The target was an HTH MerR-type domain-containing protein from Paracoccaceae, and the sequence used may be a single domain of it. Its binding site was a mostly helical stretch, interrupted by a short loop, with charged and polar side chains scattered among nonpolar ones.

Target sequence: MTRFYSETEVVARIDELTPGRLHGFLRSRVVVPVEAGDGARYRDADLARLQLLCHLIDCYDLRDDALSLVMSLVDQLNTARGDMRAVMQVLAEQPDELRQRLHADIRARRG

The starting design was an 84-residue minibinder: SPGMTRKEFMGILAAKLSDAIAEQIQIIVNYLEGQDQDDPDVKDLLAEAKEALDFAQNNKDDPEAALKRFSKAKDKFMPLILGN

Here is the predicted structure of the unmutated complex.
């Protein structure tokens, strides 16, 4: 079951997080929560990310640009790892014959 | 933090990112080494993947460049195993 947290809940759970700091993260898009009609919704992964962001600022004095660069590299790596995991799982689950038919049916280029 | 500067932390982080990138490239290398070595597409991509792996392992202060090489190899890898 996926747990969602409100802005008030995330600020309460993370000692180093203030509403002002959170709004700064939202403006710089280093965190992008799920949008709902009654406000932003945060998942457990968002909380872990907010904790890391606060840690990087407080312990290592990362400025907004450096913080964004680091998180961009982390995000790009994690996306690529997810892509690799997904494809390797599909290939491991398919017989070779079925895999060949899927190749013929799925001829989309990705750039 | 206690006892670690920003520069020291960024260096450790860069090395950890480079190691994680190398792990992903190793997946590509391992898969291609199990494929038909007479296939020129396999042979060419395996050579490229091994060069990317070597870069990531020997240039740990430059994870951005390592990631770029990984992404290039990944973008060739996906069509090869899934078809054009």
């Amino acid at each position: 079951m996926t747990r969602f947290y409100s802005e008030t809940e995330v600020v309460a759970r993370i000692d180093e997080l203030t509403p002002g700091r959170l709004h700064g993260f939202l403006r710089s898009r280093v965190v992008v929560p799920v949008e709902a009609g009654d406000g932003a919704r945060y998942r457990d992964a968002d909380l872990a990310r907010l904790q890391l962001l606060c840690h990087l600022i407080d312990c290592y004095d990362l400025r907004d640009d450096a913080l964004s660069l680091v998180m961009s590299l982390v995000d790009q790596l994690n996306t690529a790892r997810g892509d690799m995991r997904a494809v390797m799982q599909v290939l491991a689950e398919q017989p070779d014959e079925l895999r060949q038919r899927l190749h013929a049916d799925i001829r989309a280029r990705r750039g | 933090s206690p006892g670690m500067t920003r520069k020291e932390f960024m260096g450790i982080l860069a090395a950890k990112l480079s190691d994680a990138i190398a792990e992903q490239i190793q997946i590509i290398v391992n898969y291609l080494e199990g494929q038909d070595q007479d296939d020129p597409d396999v042979k060419d991509l395996l050579a490229e993947a091994k060069e990317a792996l070597d870069f990531a392992q020997n240039n740990k202060d430059d994870p951005e460049a390592a990631l770029k090489r990984f992404s290039k190899a990944k973008d060739k890898f996906m069509p090869l195993i899934l078809g054009n």

None of these binders was made or assayed, so every structure and outcome here is a prediction. Each mutant carried one swap in the binder and was compared with the incumbent, the best design up to that point.

## Mutant 1: Leu82 to Gln

Leu82, at the end of the binder's third helix, lay against target Val87 and His103 before it was swapped for Gln. The result was a large predicted loss, and the starting design stayed. The mutant could not be placed reliably on the target. A polar amide was probably a poor substitute for leucine beside the valine.

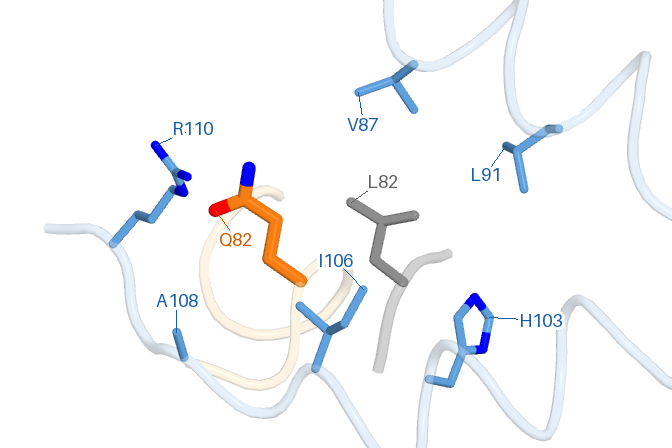
Leu82 to Gln, overlaid on the earlier pose, with the old side chain gray, the new one orange and target residues including Val87, Leu91 and His103 blue. Only one of the repeated predictions is pictured each time, with dashes for its possible hydrogen bonds; only those that persist from model to model count as bonds in the text.

## Mutant 2: Ala20 to Gly

In the binder's first helix, Ala20, which only grazed target Leu77, became Gly. The two designs were about level by the score, so Ala stayed. Gly20 brushed target Leu77 and Arg81. Elsewhere, binder Leu17 and Phe70 picked up target Val74 and Met84 respectively, while binder Lys74 left target Ala80. These shifts may have roughly cancelled.

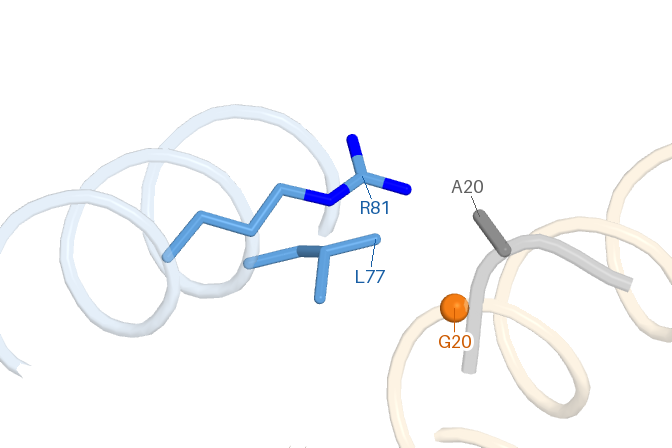
Ala20 to Gly, with target Leu77 and Arg81.

## Mutant 3: Leu67 to Tyr

Tyr replaced Leu67, a third-helix residue that rested on target Gln76. This swap was expected to hurt and was dropped. No dependable model of the complex emerged, so crowding by the larger ring was only a possible explanation.

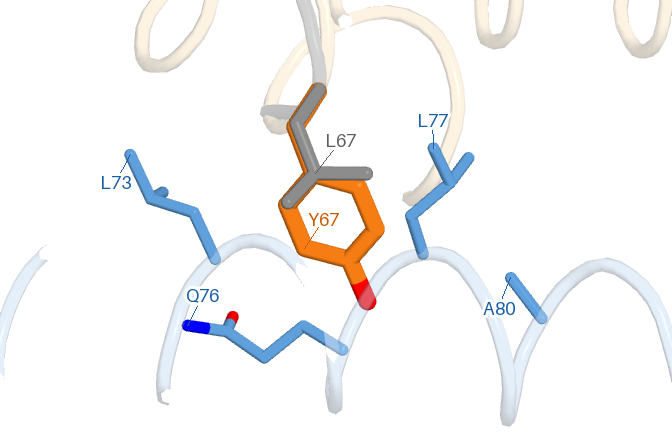
Leu67 to Tyr, overlaid on the earlier pose, with target Leu73, Gln76, Leu77 and Ala80.

## Mutant 4: Phe77 to Val

Phe77 in the third helix, whose ring met target Met84 and Met88, was changed to Val. The mutant was inferior by the score and was set aside. Its position on the target was uncertain, but methionines pack well against aromatic rings, and valine was probably too short to fill the same space.

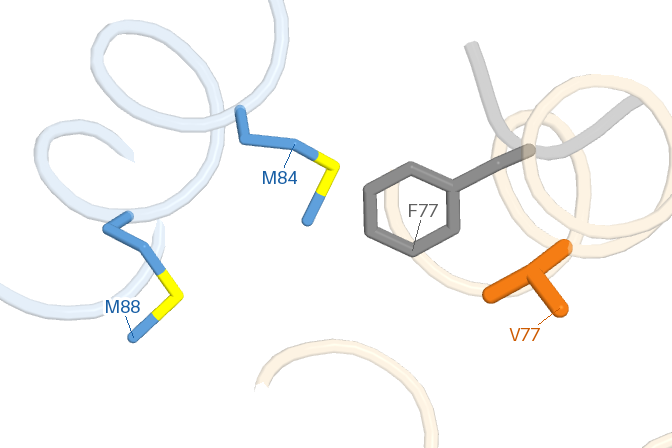
Phe77 to Val, beside target Met84 and Met88.

## Mutant 5: Arg6 to Ile

Arg6, early in the first helix, touched target Tyr60 and Leu62 and sat near the like charge of target Arg63. Swapping it for Ile brought a large predicted loss, and Arg stayed. The model gave no trustworthy arrangement of the two chains. Any relief from charge repulsion was apparently outweighed, perhaps by the loss of arginine's reach and hydrogen-bonding ability.

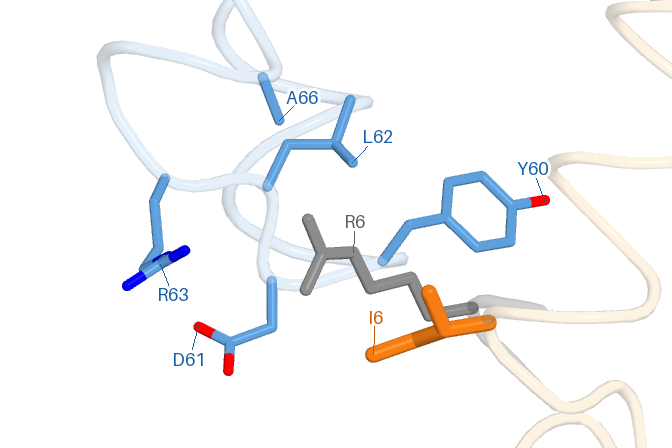
Arg6 to Ile, overlaid on the earlier pose, with target Tyr60, Asp61, Leu62 and Arg63.

## Mutant 6: Met10 to Gln

One turn along, Met10 lay on target Leu62 and Val70 and was replaced with Gln. By the score this was inferior, and the incumbent held. The new contacts could not be read with confidence. In this design, the methionine may have supplied nonpolar packing that an amide could not replace.

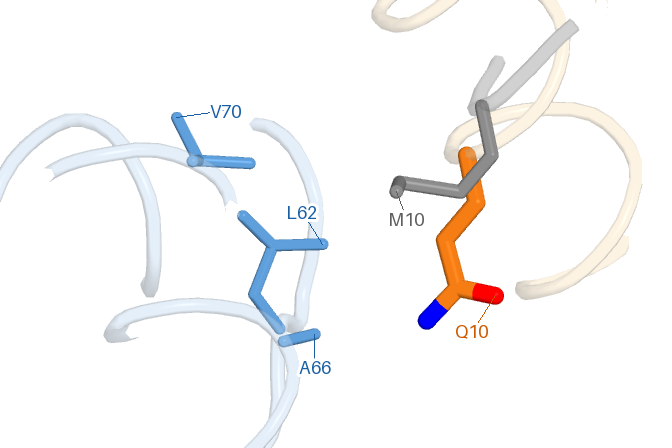
Met10 to Gln, with target Leu62, Ala66 and Val70.

## Mutant 7: Ile27 to Pro

Pro took the place of Ile27, which reached from the first helix to target Met84 and Met88. It was a predicted loss and was not kept. No reliable pose was found. Proline lacks the backbone NH needed for helical hydrogen bonding, so it probably disturbed the helix as well as the packing.

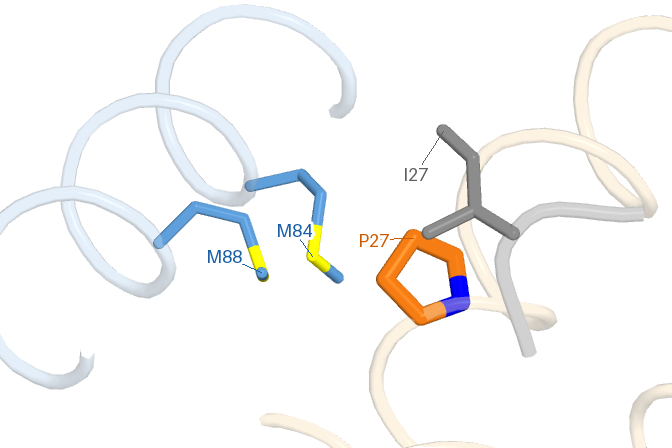
Ile27 to Pro, beside target Met84 and Met88.

## Mutant 8: Ile81 to Val

Ile81, late in the third helix and in contact with target Val87 and Leu91, was trimmed to Val. The swap was expected to help, and this mutant became the incumbent. Val81 kept only target Leu91, while binder Phe70 gained target Met84. The smaller side chain may have let the helix settle more comfortably on the target.

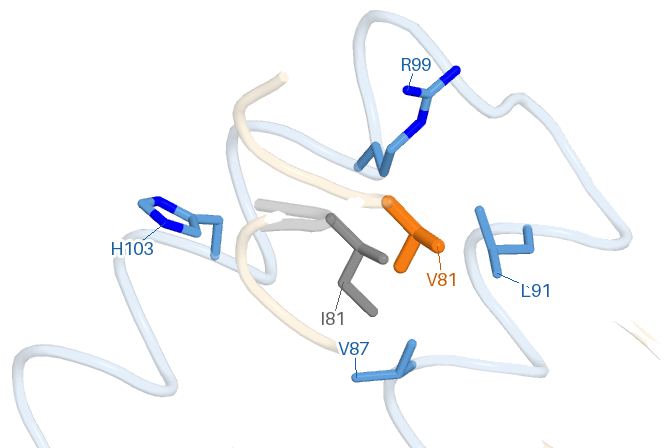
Ile81 to Val, with target Val87, Leu91, Arg99 and His103.

## Mutant 9: Phe9 to Lys

Phe9 in the first helix, which leaned on target Leu56 and Tyr60, became Lys. This mutant was far superior by the score and took over, carrying Val81 with it. Lys9 touched only target Tyr60, but the binder shifted, and its Leu13 now reached target Leu56, Tyr60 and Leu62. The rigid ring had probably kept Leu13 from this patch, whereas a flexible lysine could make room and still lie along the tyrosine.

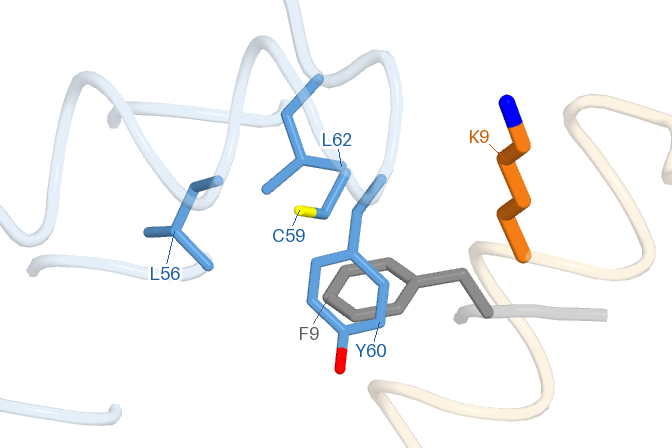
Phe9 to Lys, with target Leu56, Cys59, Tyr60 and Leu62.

## Mutant 10: Lys74 to Gln

Lys74 in the third helix ran past target Ala80, Asp83 and Met84, forming a salt bridge with the aspartate. Changing it to Gln was predicted to make little difference, so Lys stayed. Gln74 still touched target Ala80 and Met84 and hydrogen-bonded to the Ala80 backbone, while binder Met78 lost target Asp83. The new bond may have compensated for the salt bridge.

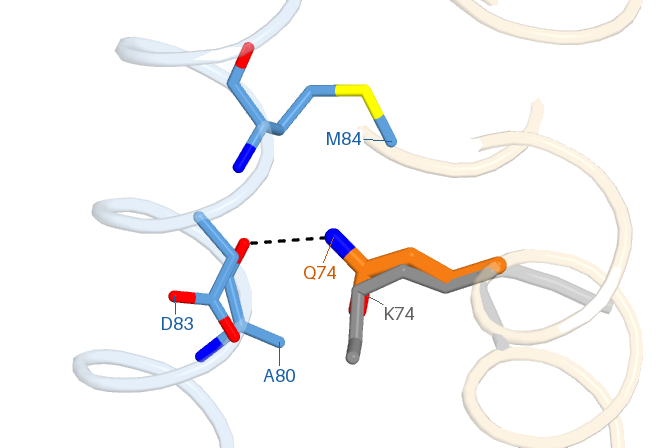
Lys74 to Gln, with target Ala80, Asp83 and Met84.

## Mutant 11: Phe77 to Asn

Binder Phe77, still seated on target Met84 and Met88, was swapped for Asn. This was expected to hurt badly, and the incumbent stood. Asn77 made no lasting contact and the binder moved, its Ile27 losing target Met88 and its Leu82 losing target Val90. Together with the Val result, this suggested that the methionines needed a large nonpolar partner.

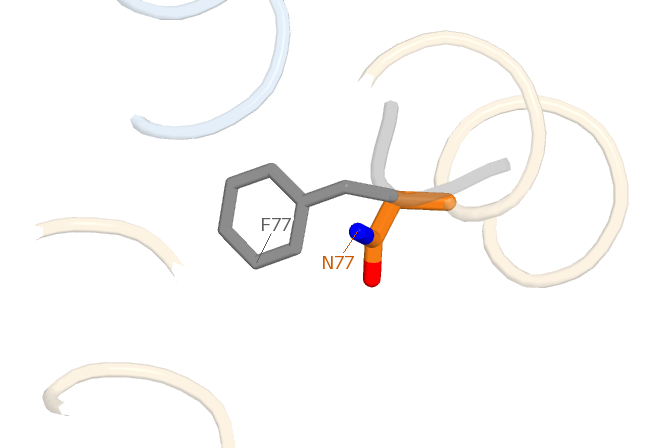
Phe77 to Asn, with the earlier binder overlaid on the new pose and no target residue within drawing range.

## Mutant 12: Leu13 to Trp

Trp was put in place of Leu13, the first-helix residue now nestled among target Leu56, Tyr60, Leu62 and Val70. The predicted loss was large, and Leu was retained. Trp13 kept target Val70 but traded the rest for Leu73 and Val74, and binder Leu17 also met target Leu73. The indole seemed too bulky for the patch that leucine had filled.

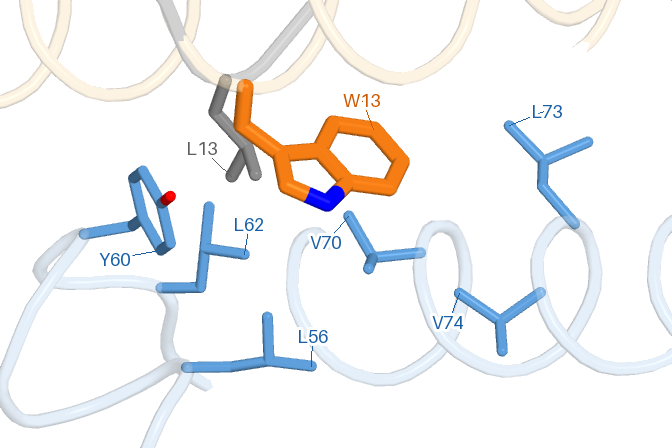
Leu13 to Trp, with target Leu56, Tyr60, Leu62, Val70, Leu73 and Val74.

## Mutant 13: Met10 to Gln

Met10 to Gln was tried again, now in a binder carrying Lys9 and Val81, where the methionine touched only target Val70. It gave a predicted gain and joined the incumbent. Gln10 lay on target Leu62 and hydrogen-bonded to the backbone of target Asp61, while binder Arg6 gained packing against target Arg63. The shift that came with Lys9 had probably brought the loop backbone within the amide's reach, which would explain why the same swap had fared differently before.

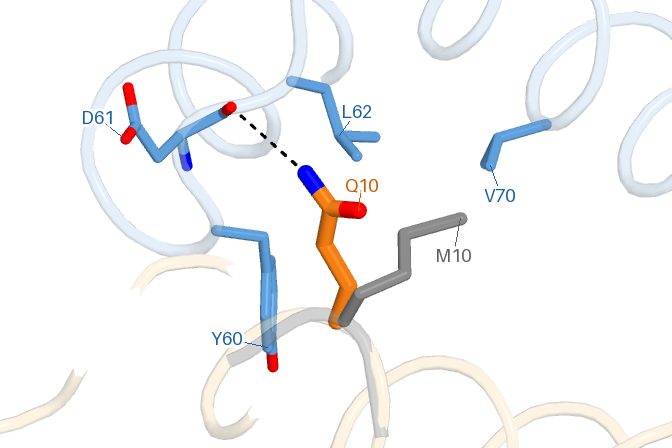
Met10 to Gln, with target Tyr60, Asp61, Leu62 and Val70.

## Mutant 14: Lys74 to Ser

Binder Lys74, with its salt bridge to target Asp83 and its contacts with target Ala80 and Met84, was shortened to Ser. The mutant proved inferior by the score and was discarded. Ser74 only just reached target Met84. Since uncharged Gln had been tolerated, length probably mattered more here than charge.

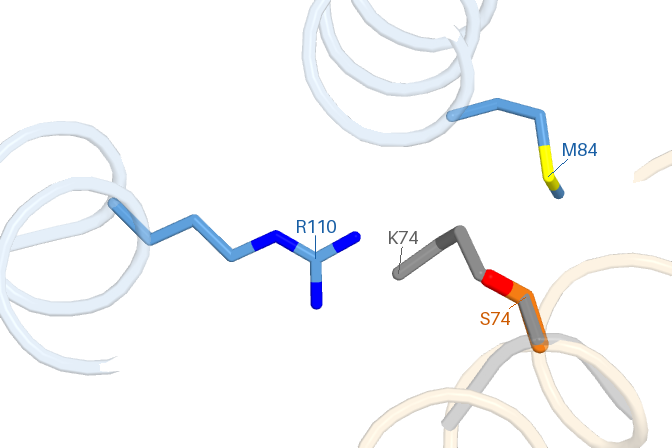
Lys74 to Ser, with the earlier binder overlaid on the new pose beside target Met84 and Arg110.

## Mutant 15: Phe70 to Trp

Phe70 in the third helix covered target Ala80 and Met84 and was enlarged to Trp. A predicted loss followed, so Phe stayed. Trp70 touched target Leu77, Ala80 and Arg81 but not Met84, and binder Ile21 lost target Leu77. The bigger ring appeared to displace a neighbour while giving up a useful contact of its own.

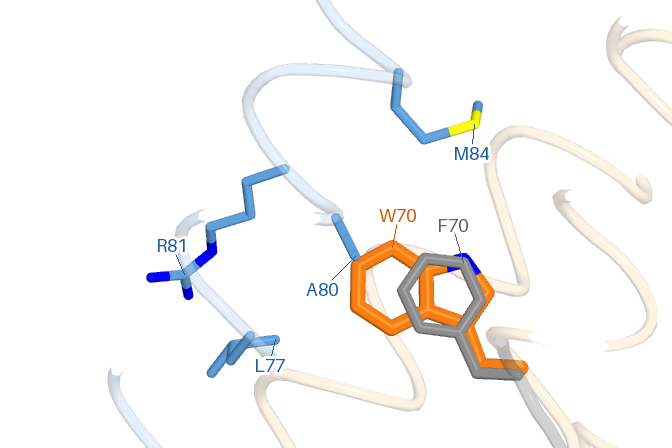
Phe70 to Trp, with target Leu77, Ala80, Arg81 and Met84.

## Mutant 16: Ile21 to Val

Ile21, which met target Leu77 from the first helix, was cut back to Val. The score was essentially unchanged, and the incumbent kept Ile. Val21 scarcely reached the leucine, suggesting that close packing here contributed little on its own.

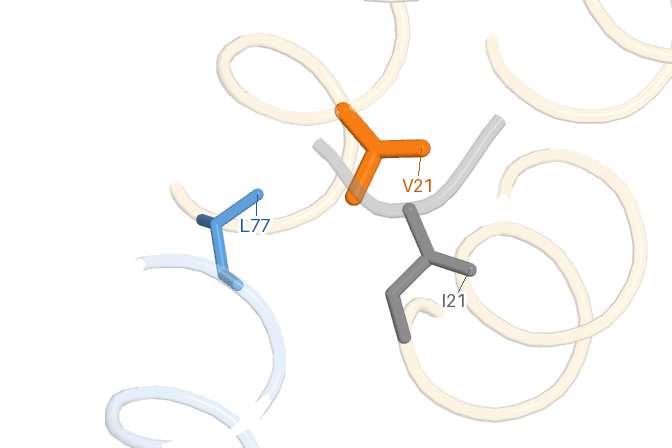
Ile21 to Val, beside target Leu77.

## Mutant 17: Met78 to Phe

Phe replaced Met78, a third-helix residue lying over target Asp83 and Val87. The swap was predicted to be about neutral and was not adopted. Phe78 kept those contacts and added target Met84. However, binder Lys74 lost both its salt bridge and its contact with that methionine, and binder Leu82 lost target Val90. The ring's extra packing probably just offset the cost to its neighbours.

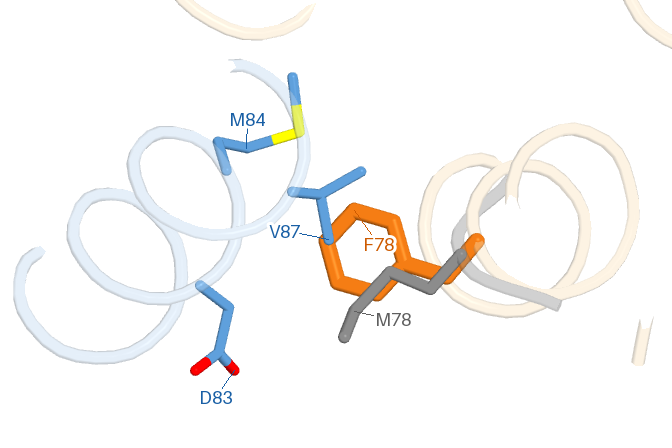
Met78 to Phe, with target Asp83, Met84 and Val87.

## Mutant 18: Leu82 to Ala

Binder Leu82, by now resting on target Val87 and Val90, was reduced to Ala. The mutant was far inferior by the score and was rejected. Ala82 had no consistent partner, the binder shifted, and its Gln10 lost the hydrogen bond to target Asp61. Binder Lys16 met target Tyr60 and binder Asp39 formed a salt bridge with target Arg99, apparently without making up the difference. As with Gln at this position, the likely cause was the removal of a nonpolar anchor.

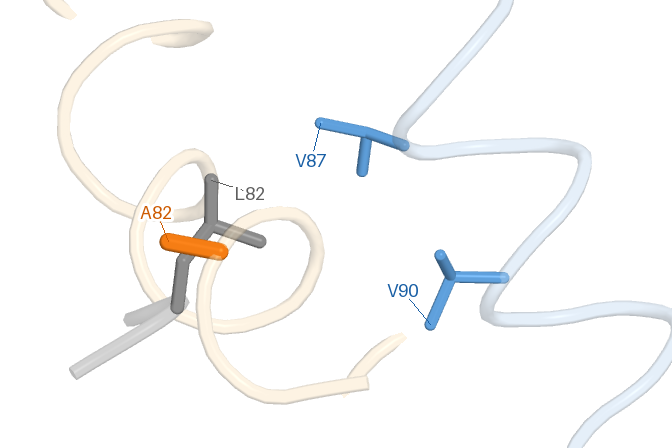
Leu82 to Ala, beside target Val87 and Val90.

## The final design

The best design overall was mutant 13, which combined Phe9 to Lys, Met10 to Gln and Ile81 to Val. It was far superior to the start by the score, and its interface was modelled with confidence.

Final sequence: SPGMTRKEKQGILAAKLSDAIAEQIQIIVNYLEGQDQDDPDVKDLLAEAKEALDFAQNNKDDPEAALKRFSKAKDKFMPLVLGN

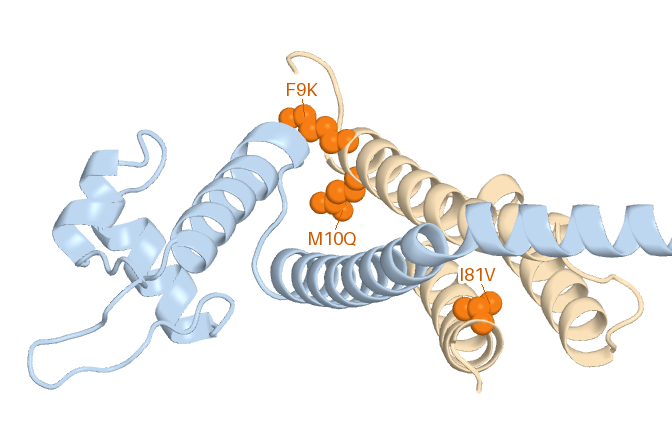
The final complex, with the target pale blue, the binder pale orange and the side chains that differ from the start as orange spheres.

## What the target wanted

The predictions favored well-fitted nonpolar side chains along the binder's first and third helices. The clearest anchors were Leu13 among target Leu56, Tyr60, Leu62 and Val70, Phe77 on target Met84 and Met88, and Leu82 on target Val87 and Val90. Between them, binder Ile27, Leu67 and Phe70 each outperformed the one alternative tried, and Val was preferred to Ile at binder position 81.

Near the target's loop, the predictions favored long, flexible, polar side chains: Lys9 alongside target Tyr60, and Arg6 and Gln10 bonding to the backbone of target Asp61. Gln10 was an advantage only once Lys9 and Val81 were present. Binder position 74 seemed to need the reach of Lys or Gln, while positions 20, 21 and 78 tolerated the swaps tried.

The predictions argued against small or polar residues at binder positions 77 and 82, bulkier aromatics at 13, 67 and 70, Phe at 9, Ile at 6, Ser at 74 and a helix-breaking Pro at 27.